The target was the HigA family addiction module antidote protein from Alphaproteobacteria.

Target sequence: MINTARKPVNVGEMLVTELMEPMALTQTALAEAMGVKRNHLNGLCNNRLRITADTVLTLAHVFGNSTEFWINLQARNDIGTSQFS

Starting antibody Fv, numbered sequentially along each chain: VH: DVQLQESGPSLVKPSQTLSLTCSVTGDSITRSLWSWIRKFPGNRLEYMGYVMGGALGIYNPSLKSRISITRDTSKNQYYLDLNSVTTEDTATYYCANTASGYWGQGTLVTVSA VL: DIVLTQSPATLSVTPGNSVSLSCRASQSVDNALHWYQQKSHESPRLLIKYASTLVSGIPSRFSGSGSGTDFTLSINSVETEDFGMYFCQQGEGSGFTFGGGTKLEIK

All structures and binding outcomes here were predicted computationally, and none was measured in an assay.

The H:G54A mutant was predicted to engage the target far less strongly than the starting design, which remained the lead. (H: and L: mark the binder's heavy and light chains; unprefixed residues are the target's.) In CDR-H2, H:Gly54 had formed a backbone-to-backbone hydrogen bond with Val62. Alanine left no reliable binding pose, suggesting that this spot needed glycine's small size or backbone freedom.

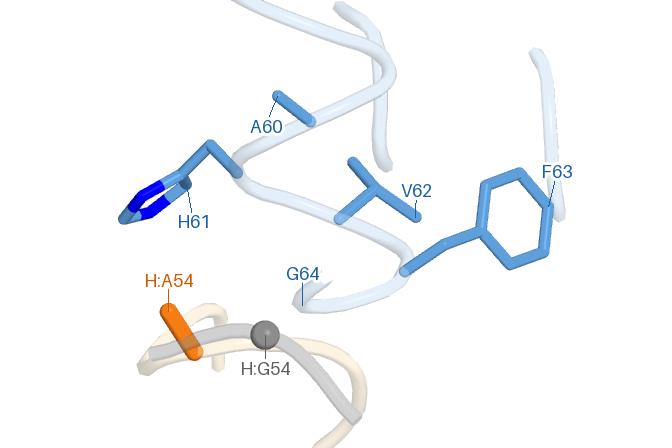
H:G54A near His61, Val62 and Phe63, with the old side chain gray, the new one orange and target residues blue. Throughout, dashed lines are the polar contacts of just the one model drawn; the discussion ignores those that don't recur across predictions.

Judged against the current lead, H:G53R sharply diminished predicted binding. H:Gly53, also in CDR-H2, had only grazed Val62, Phe63 and Gly64. The mutant could not be placed with confidence, perhaps because a long, charged side chain fitted poorly against this largely nonpolar surface.

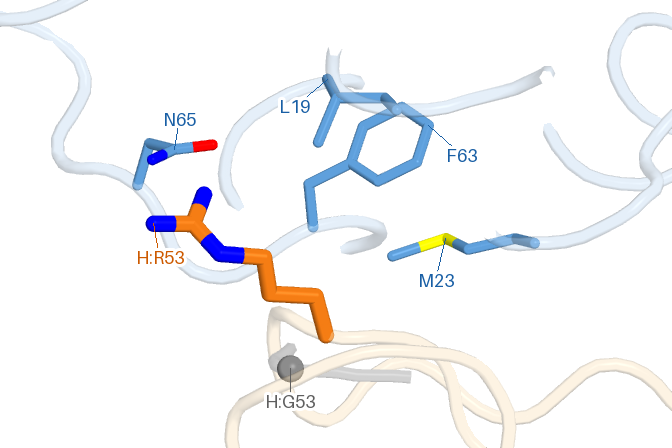
H:G53R laid onto the earlier pose, near Leu19, Met23, Phe63 and Asn65.

The effect of H:G53Y/H:I58S on modelled engagement was a large reduction. The swaps put a bulky ring at position 53 and removed the CDR-H2 isoleucine that had rested on Ala33. No dependable pose emerged, and either crowding or lost hydrophobic contact could have been responsible.

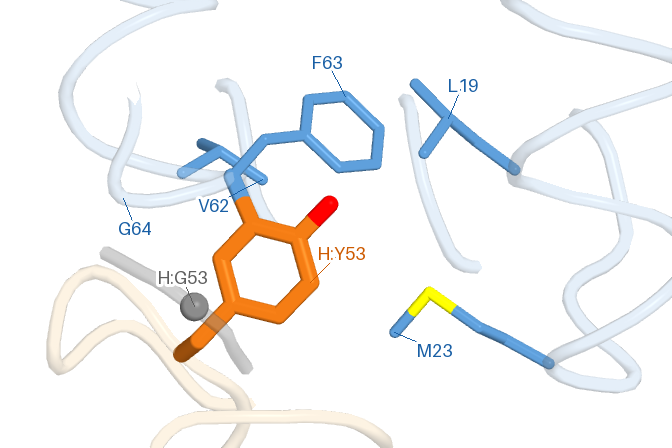
H:G53Y near Leu19, Met23, Val62, Phe63 and Gly64.

The next change was H:I58F/L:S94Y, and predicted binding declined steeply. H:Ile58 had lain against Ala33, while L:Ser94 in CDR-L3 had hydrogen-bonded to Glu32 through both backbone and side chain. Two aromatic rings may have been too much beside this helix, but the uncertain pose singled out neither.

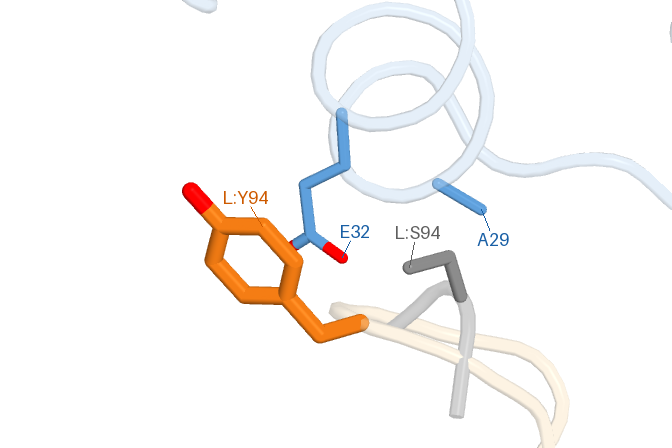
L:S94Y laid onto the earlier pose, beside Ala29 and Glu32.

The H:G54M/H:A55N mutant was expected to bind far more weakly than the current lead. The original residues had made backbone hydrogen bonds with Val62 and His61, respectively. The pose again became unreliable, consistent with a need for glycine at 54, although the asparagine's share was unknown.

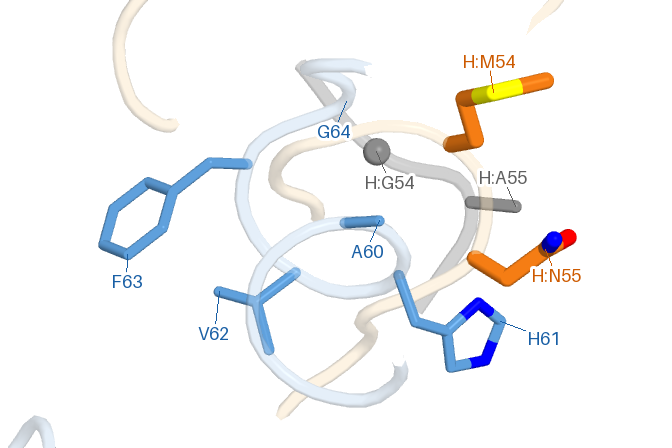
H:G54M/H:A55N laid onto the earlier pose, alongside target residues Ala60 to Gly64.

Against the current lead, H:Y50A/L:Y50M made no appreciable difference to predicted binding and was not kept. H:Tyr50 in CDR-H2 had brushed Leu25, Ala29 and Ala33, and L:Tyr50 in CDR-L2 had brushed Ala24. Neither replacement made lasting contact, and H:Met52 came away from Leu25. Both rings appeared peripheral.

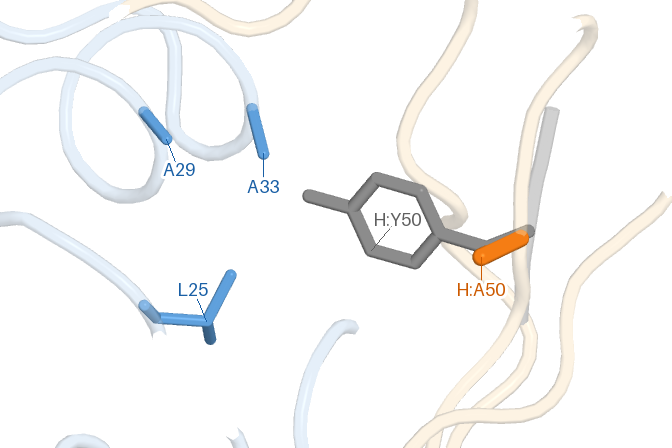
H:Y50A near Leu25, Ala29 and Ala33.

For H:L33I/H:G53P, computed engagement improved, and this mutant became the current lead. In CDR-H1, H:Ile33 preserved the leucine's contacts with Met23 and Leu25. H:Pro53 settled against Met23 and Phe63, where glycine had offered little. The gain came despite H:Met52 leaving Met23 and both H:Ala55 and H:Leu56 losing backbone hydrogen bonds to His61. Proline's compact, nonpolar ring plausibly fitted where arginine had not, and may have stiffened the loop, but neither swap was tested alone.

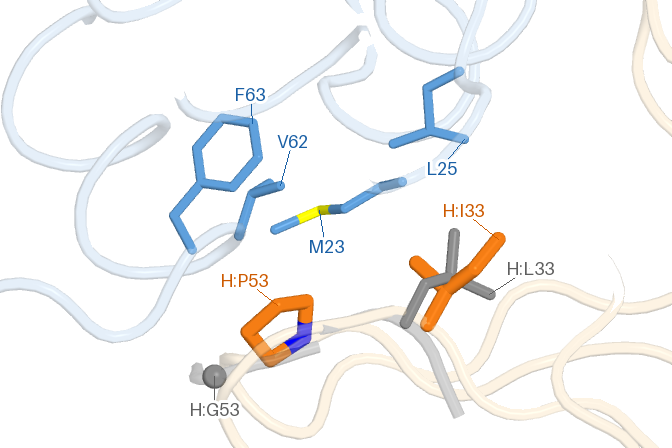
H:L33I/H:G53P with Met23, Leu25, Val62 and Phe63.

H:M52F was then introduced, and predicted binding improved again, so it was carried forward in the new lead. In CDR-H2, the methionine had contacted Leu25, Val62 and Phe63. Phenylalanine held all three and added Leu30 and Ala33, probably because its broad ring filled this hydrophobic patch more completely. H:Leu56 also gained contact with Ala33 and L:Ser94 with Ala29, while H:Ile33 lost its packing on Leu25 and L:Phe96 on Ala29.

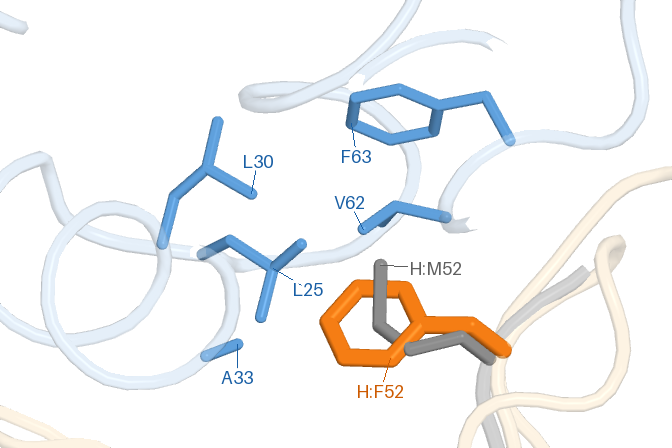
H:M52F among Leu25, Leu30, Ala33, Val62 and Phe63.

The H:F52Y mutant was predicted to engage the target about as strongly as the current lead, so phenylalanine stayed. Tyrosine reached the same five residues. The ring appeared to be what mattered, with the hydroxyl tolerated but adding nothing evident.

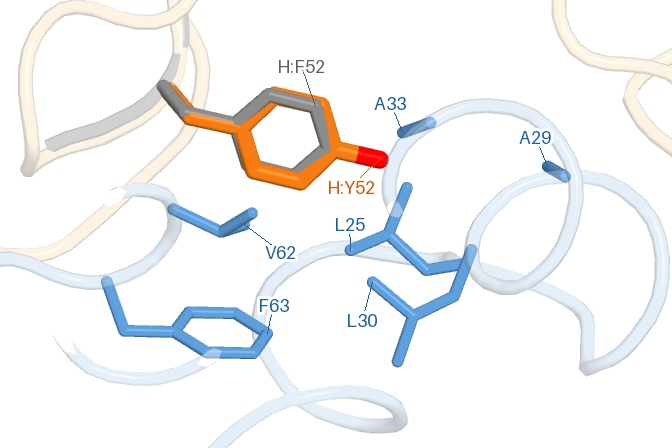
H:F52Y among Leu25, Ala29, Leu30, Ala33, Val62 and Phe63.

Relative to the current lead, H:F52L diminished modelled binding. Of the ring's five partners, leucine retained only Val62, and the H:Leu56–Ala33 and L:Ser94–Ala29 contacts disappeared. H:Ile33 pressed onto Met23 and Leu25, and H:Tyr50 onto Leu25, without making up the loss. Hydrophobicity alone seemed insufficient without the ring's reach.

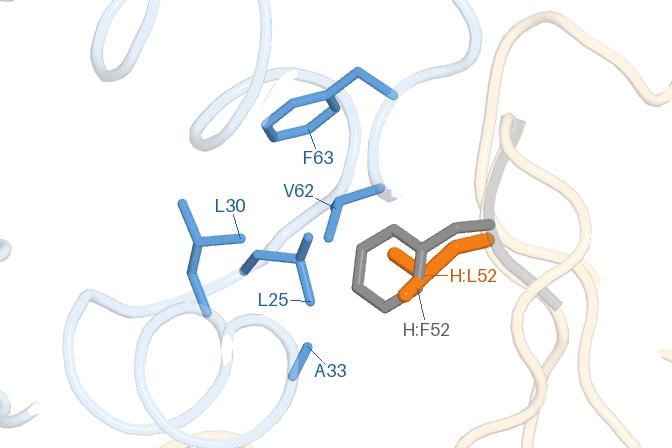
H:F52L among Leu25, Leu30, Ala33, Val62 and Phe63.

With H:F52W/H:A99W, predicted engagement was greatly reduced. H:Phe52 had spanned the hydrophobic patch, and H:Ala99 in CDR-H3 had sat against Met23 and Ala24. The two tryptophans gave no trustworthy pose. Overcrowding was a likely cause, though it could not be assigned to either site.

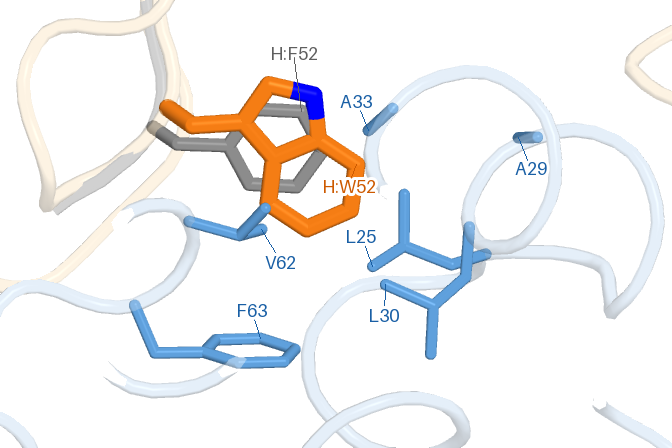
H:F52W near Leu25, Ala29, Leu30, Ala33, Val62 and Phe63.

The next swap was L:S94D, and the result was a large decline in expected binding. Serine had contacted Ala29 and made two hydrogen bonds to Glu32. Aspartate lost these and placed its negative charge close to that of Glu32. L:Glu92 also lost its backbone hydrogen bonds to Thr26 and Ala29, suggesting that repulsion had unsettled CDR-L3 more widely.

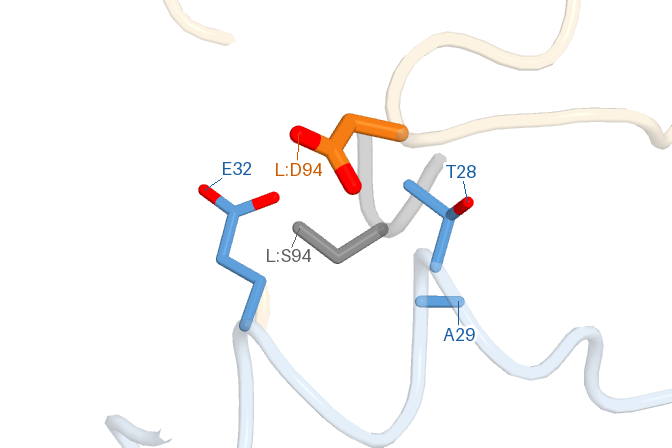
L:S94D beside Thr28, Ala29 and Glu32.

The L:G93T mutant was modelled as binding about as well as the current lead and was not adopted. Like glycine, threonine only skimmed Thr28, Ala29 and Glu32, although neighbouring L:Glu92 gained packing against Thr26. This CDR-L3 position apparently had room for a small side chain but little use for it.

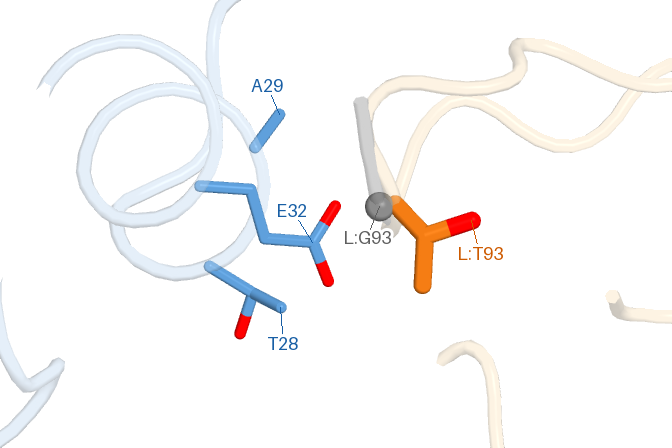
L:G93T near Thr28, Ala29 and Glu32.

Judged against the current lead, L:F96R left predicted binding essentially unchanged. The CDR-L3 phenylalanine had made only glancing contact with Leu25, and arginine was similarly loose against Met23, Ala24 and Leu25. H:Ile33 gained packing on Met23 and Leu25, while L:Ser94 lost it on Ala29. Light contact probably explained why such different chemistry was tolerated.

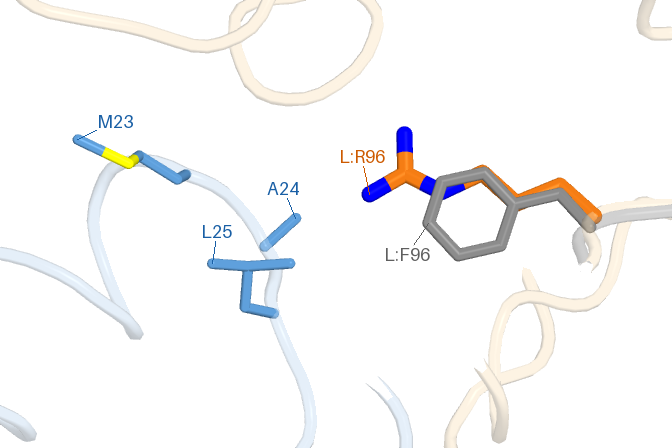
L:F96R near Met23, Ala24 and Leu25.

For H:S100R, computed engagement was comparable to that of the current lead, which was retained. Neither serine nor arginine at this CDR-H3 position touched the target consistently, so the added charge had no apparent partner. H:Ile33 picked up contact with Met23, to no evident benefit.

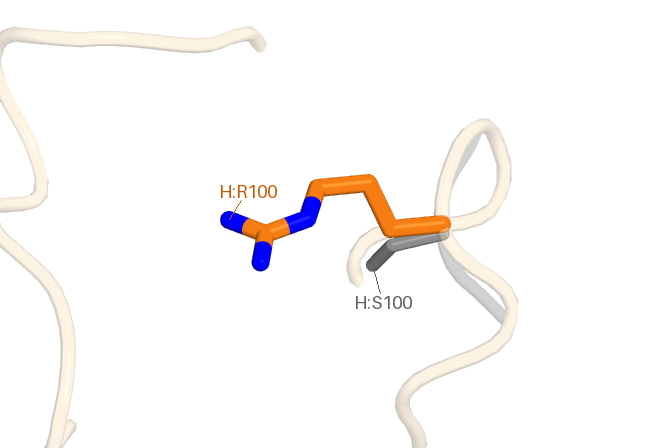
H:S100R, with no target residue close enough to be drawn.

H:F52L/L:G91D was tried next, and predicted binding fell steeply. Besides removing the ring, it put an acid in CDR-L3 where L:Gly91 had lightly touched Thr26 and Ala29. The pose could no longer be established. Since H:F52L alone had cost less, the aspartate probably added harm in this background, through bulk or an unpaired charge.

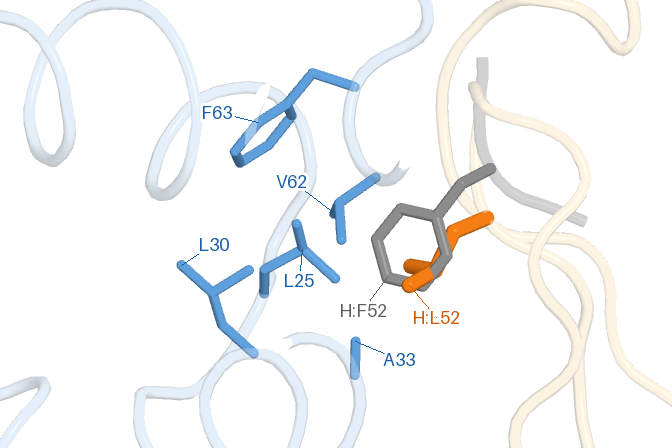
The H:F52L swap of this pair, near Leu25, Leu30, Ala33, Val62 and Phe63.

The L:S94A/L:F96R mutant was predicted to bind about as strongly as the current lead and did not replace it. L:Ala94 gave up the side-chain hydrogen bond to Glu32 but kept the backbone one and the Ala29 contact. L:Arg96 again skirted Met23, Ala24 and Leu25, with H:Ile33 packing on Met23 and Leu25. As L:F96R alone had been neutral, the serine hydroxyl appeared dispensable.

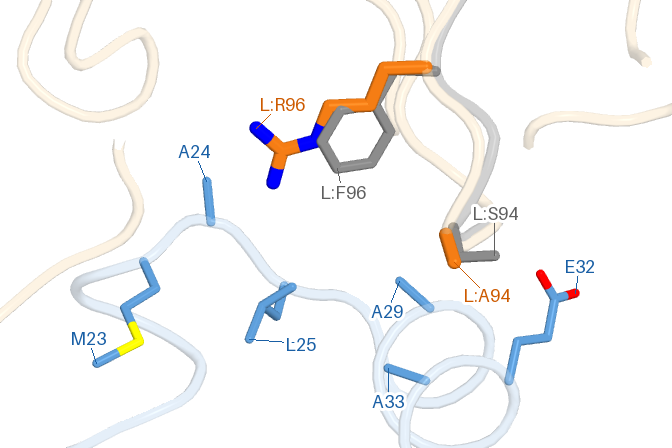
L:S94A/L:F96R with Met23, Ala24, Leu25, Ala29, Glu32 and Ala33.

Compared with the current lead, H:F52L/L:S94A diminished predicted binding. H:Leu52 made only faint contact with Leu25, Ala33 and Val62, while L:Ala94 again kept the Ala29 contact and the backbone bond to Glu32. The decline resembled that of H:F52L alone, pointing to the missing ring.

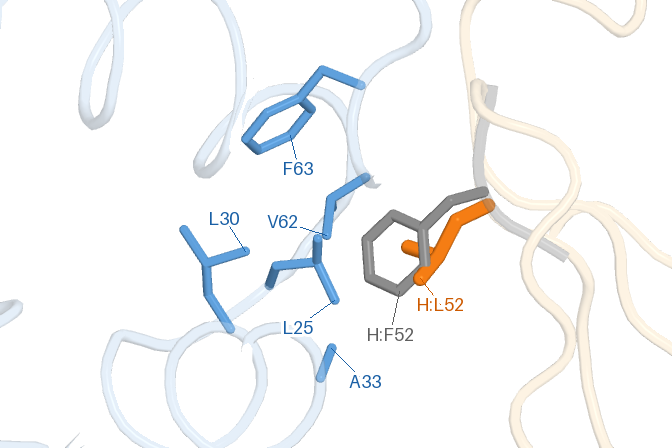
H:F52L from this double mutant, near Leu25, Leu30, Ala33, Val62 and Phe63.

The best design overall was H:L33I/H:M52F/H:G53P. It had a confidently modelled interface and was predicted to bind far better than the starting antibody.

Final sequence: VH: DVQLQESGPSLVKPSQTLSLTCSVTGDSITRSIWSWIRKFPGNRLEYMGYVFPGALGIYNPSLKSRISITRDTSKNQYYLDLNSVTTEDTATYYCANTASGYWGQGTLVTVSA VL: DIVLTQSPATLSVTPGNSVSLSCRASQSVDNALHWYQQKSHESPRLLIKYASTLVSGIPSRFSGSGSGTDFTLSINSVETEDFGMYFCQQGEGSGFTFGGGTKLEIK

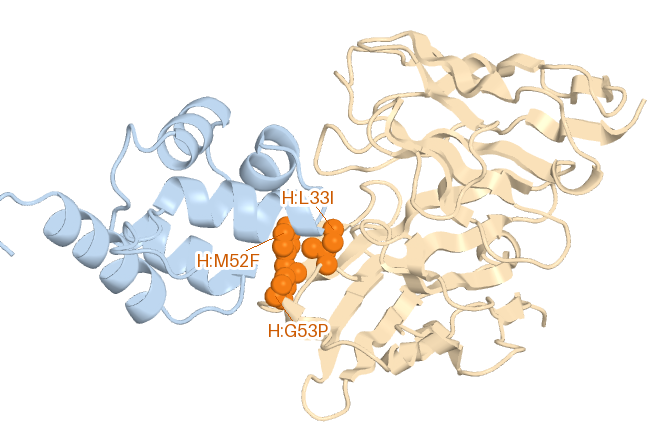
The whole final complex, with the target pale blue, the binder pale orange and side chains that differ from the start as orange spheres.

The predictions favored a phenylalanine or tyrosine ring at H:52, spanning Leu25, Leu30, Ala33, Val62 and Phe63. Beside it, they favored compact H:Pro53 against Met23 and Phe63, introduced together with H:Ile33, and glycine at H:54 for the backbone bond to Val62. Nonpolar H:Leu56 and H:Ile58 covered Ala33, and small H:Ala99 met Met23 and Ala24. On the light chain, L:Glu92, which was never varied, hydrogen-bonded to Thr26, Thr28 and Ala29, while L:94 was best kept small and uncharged, as serine or alanine, with its backbone bonded to Glu32.

The models disfavored leucine at H:52, arginine at H:53, replacing H:Gly54, and an acid at L:94 or, probably, L:91. Paired swaps that brought large aromatics to H:53, H:58 and L:94, or H:52 and H:99, also fared badly, though individual blame was unresolved. The swaps tried at both Tyr50 positions of the binder, L:93, L:96 and H:100 offered no predicted gain.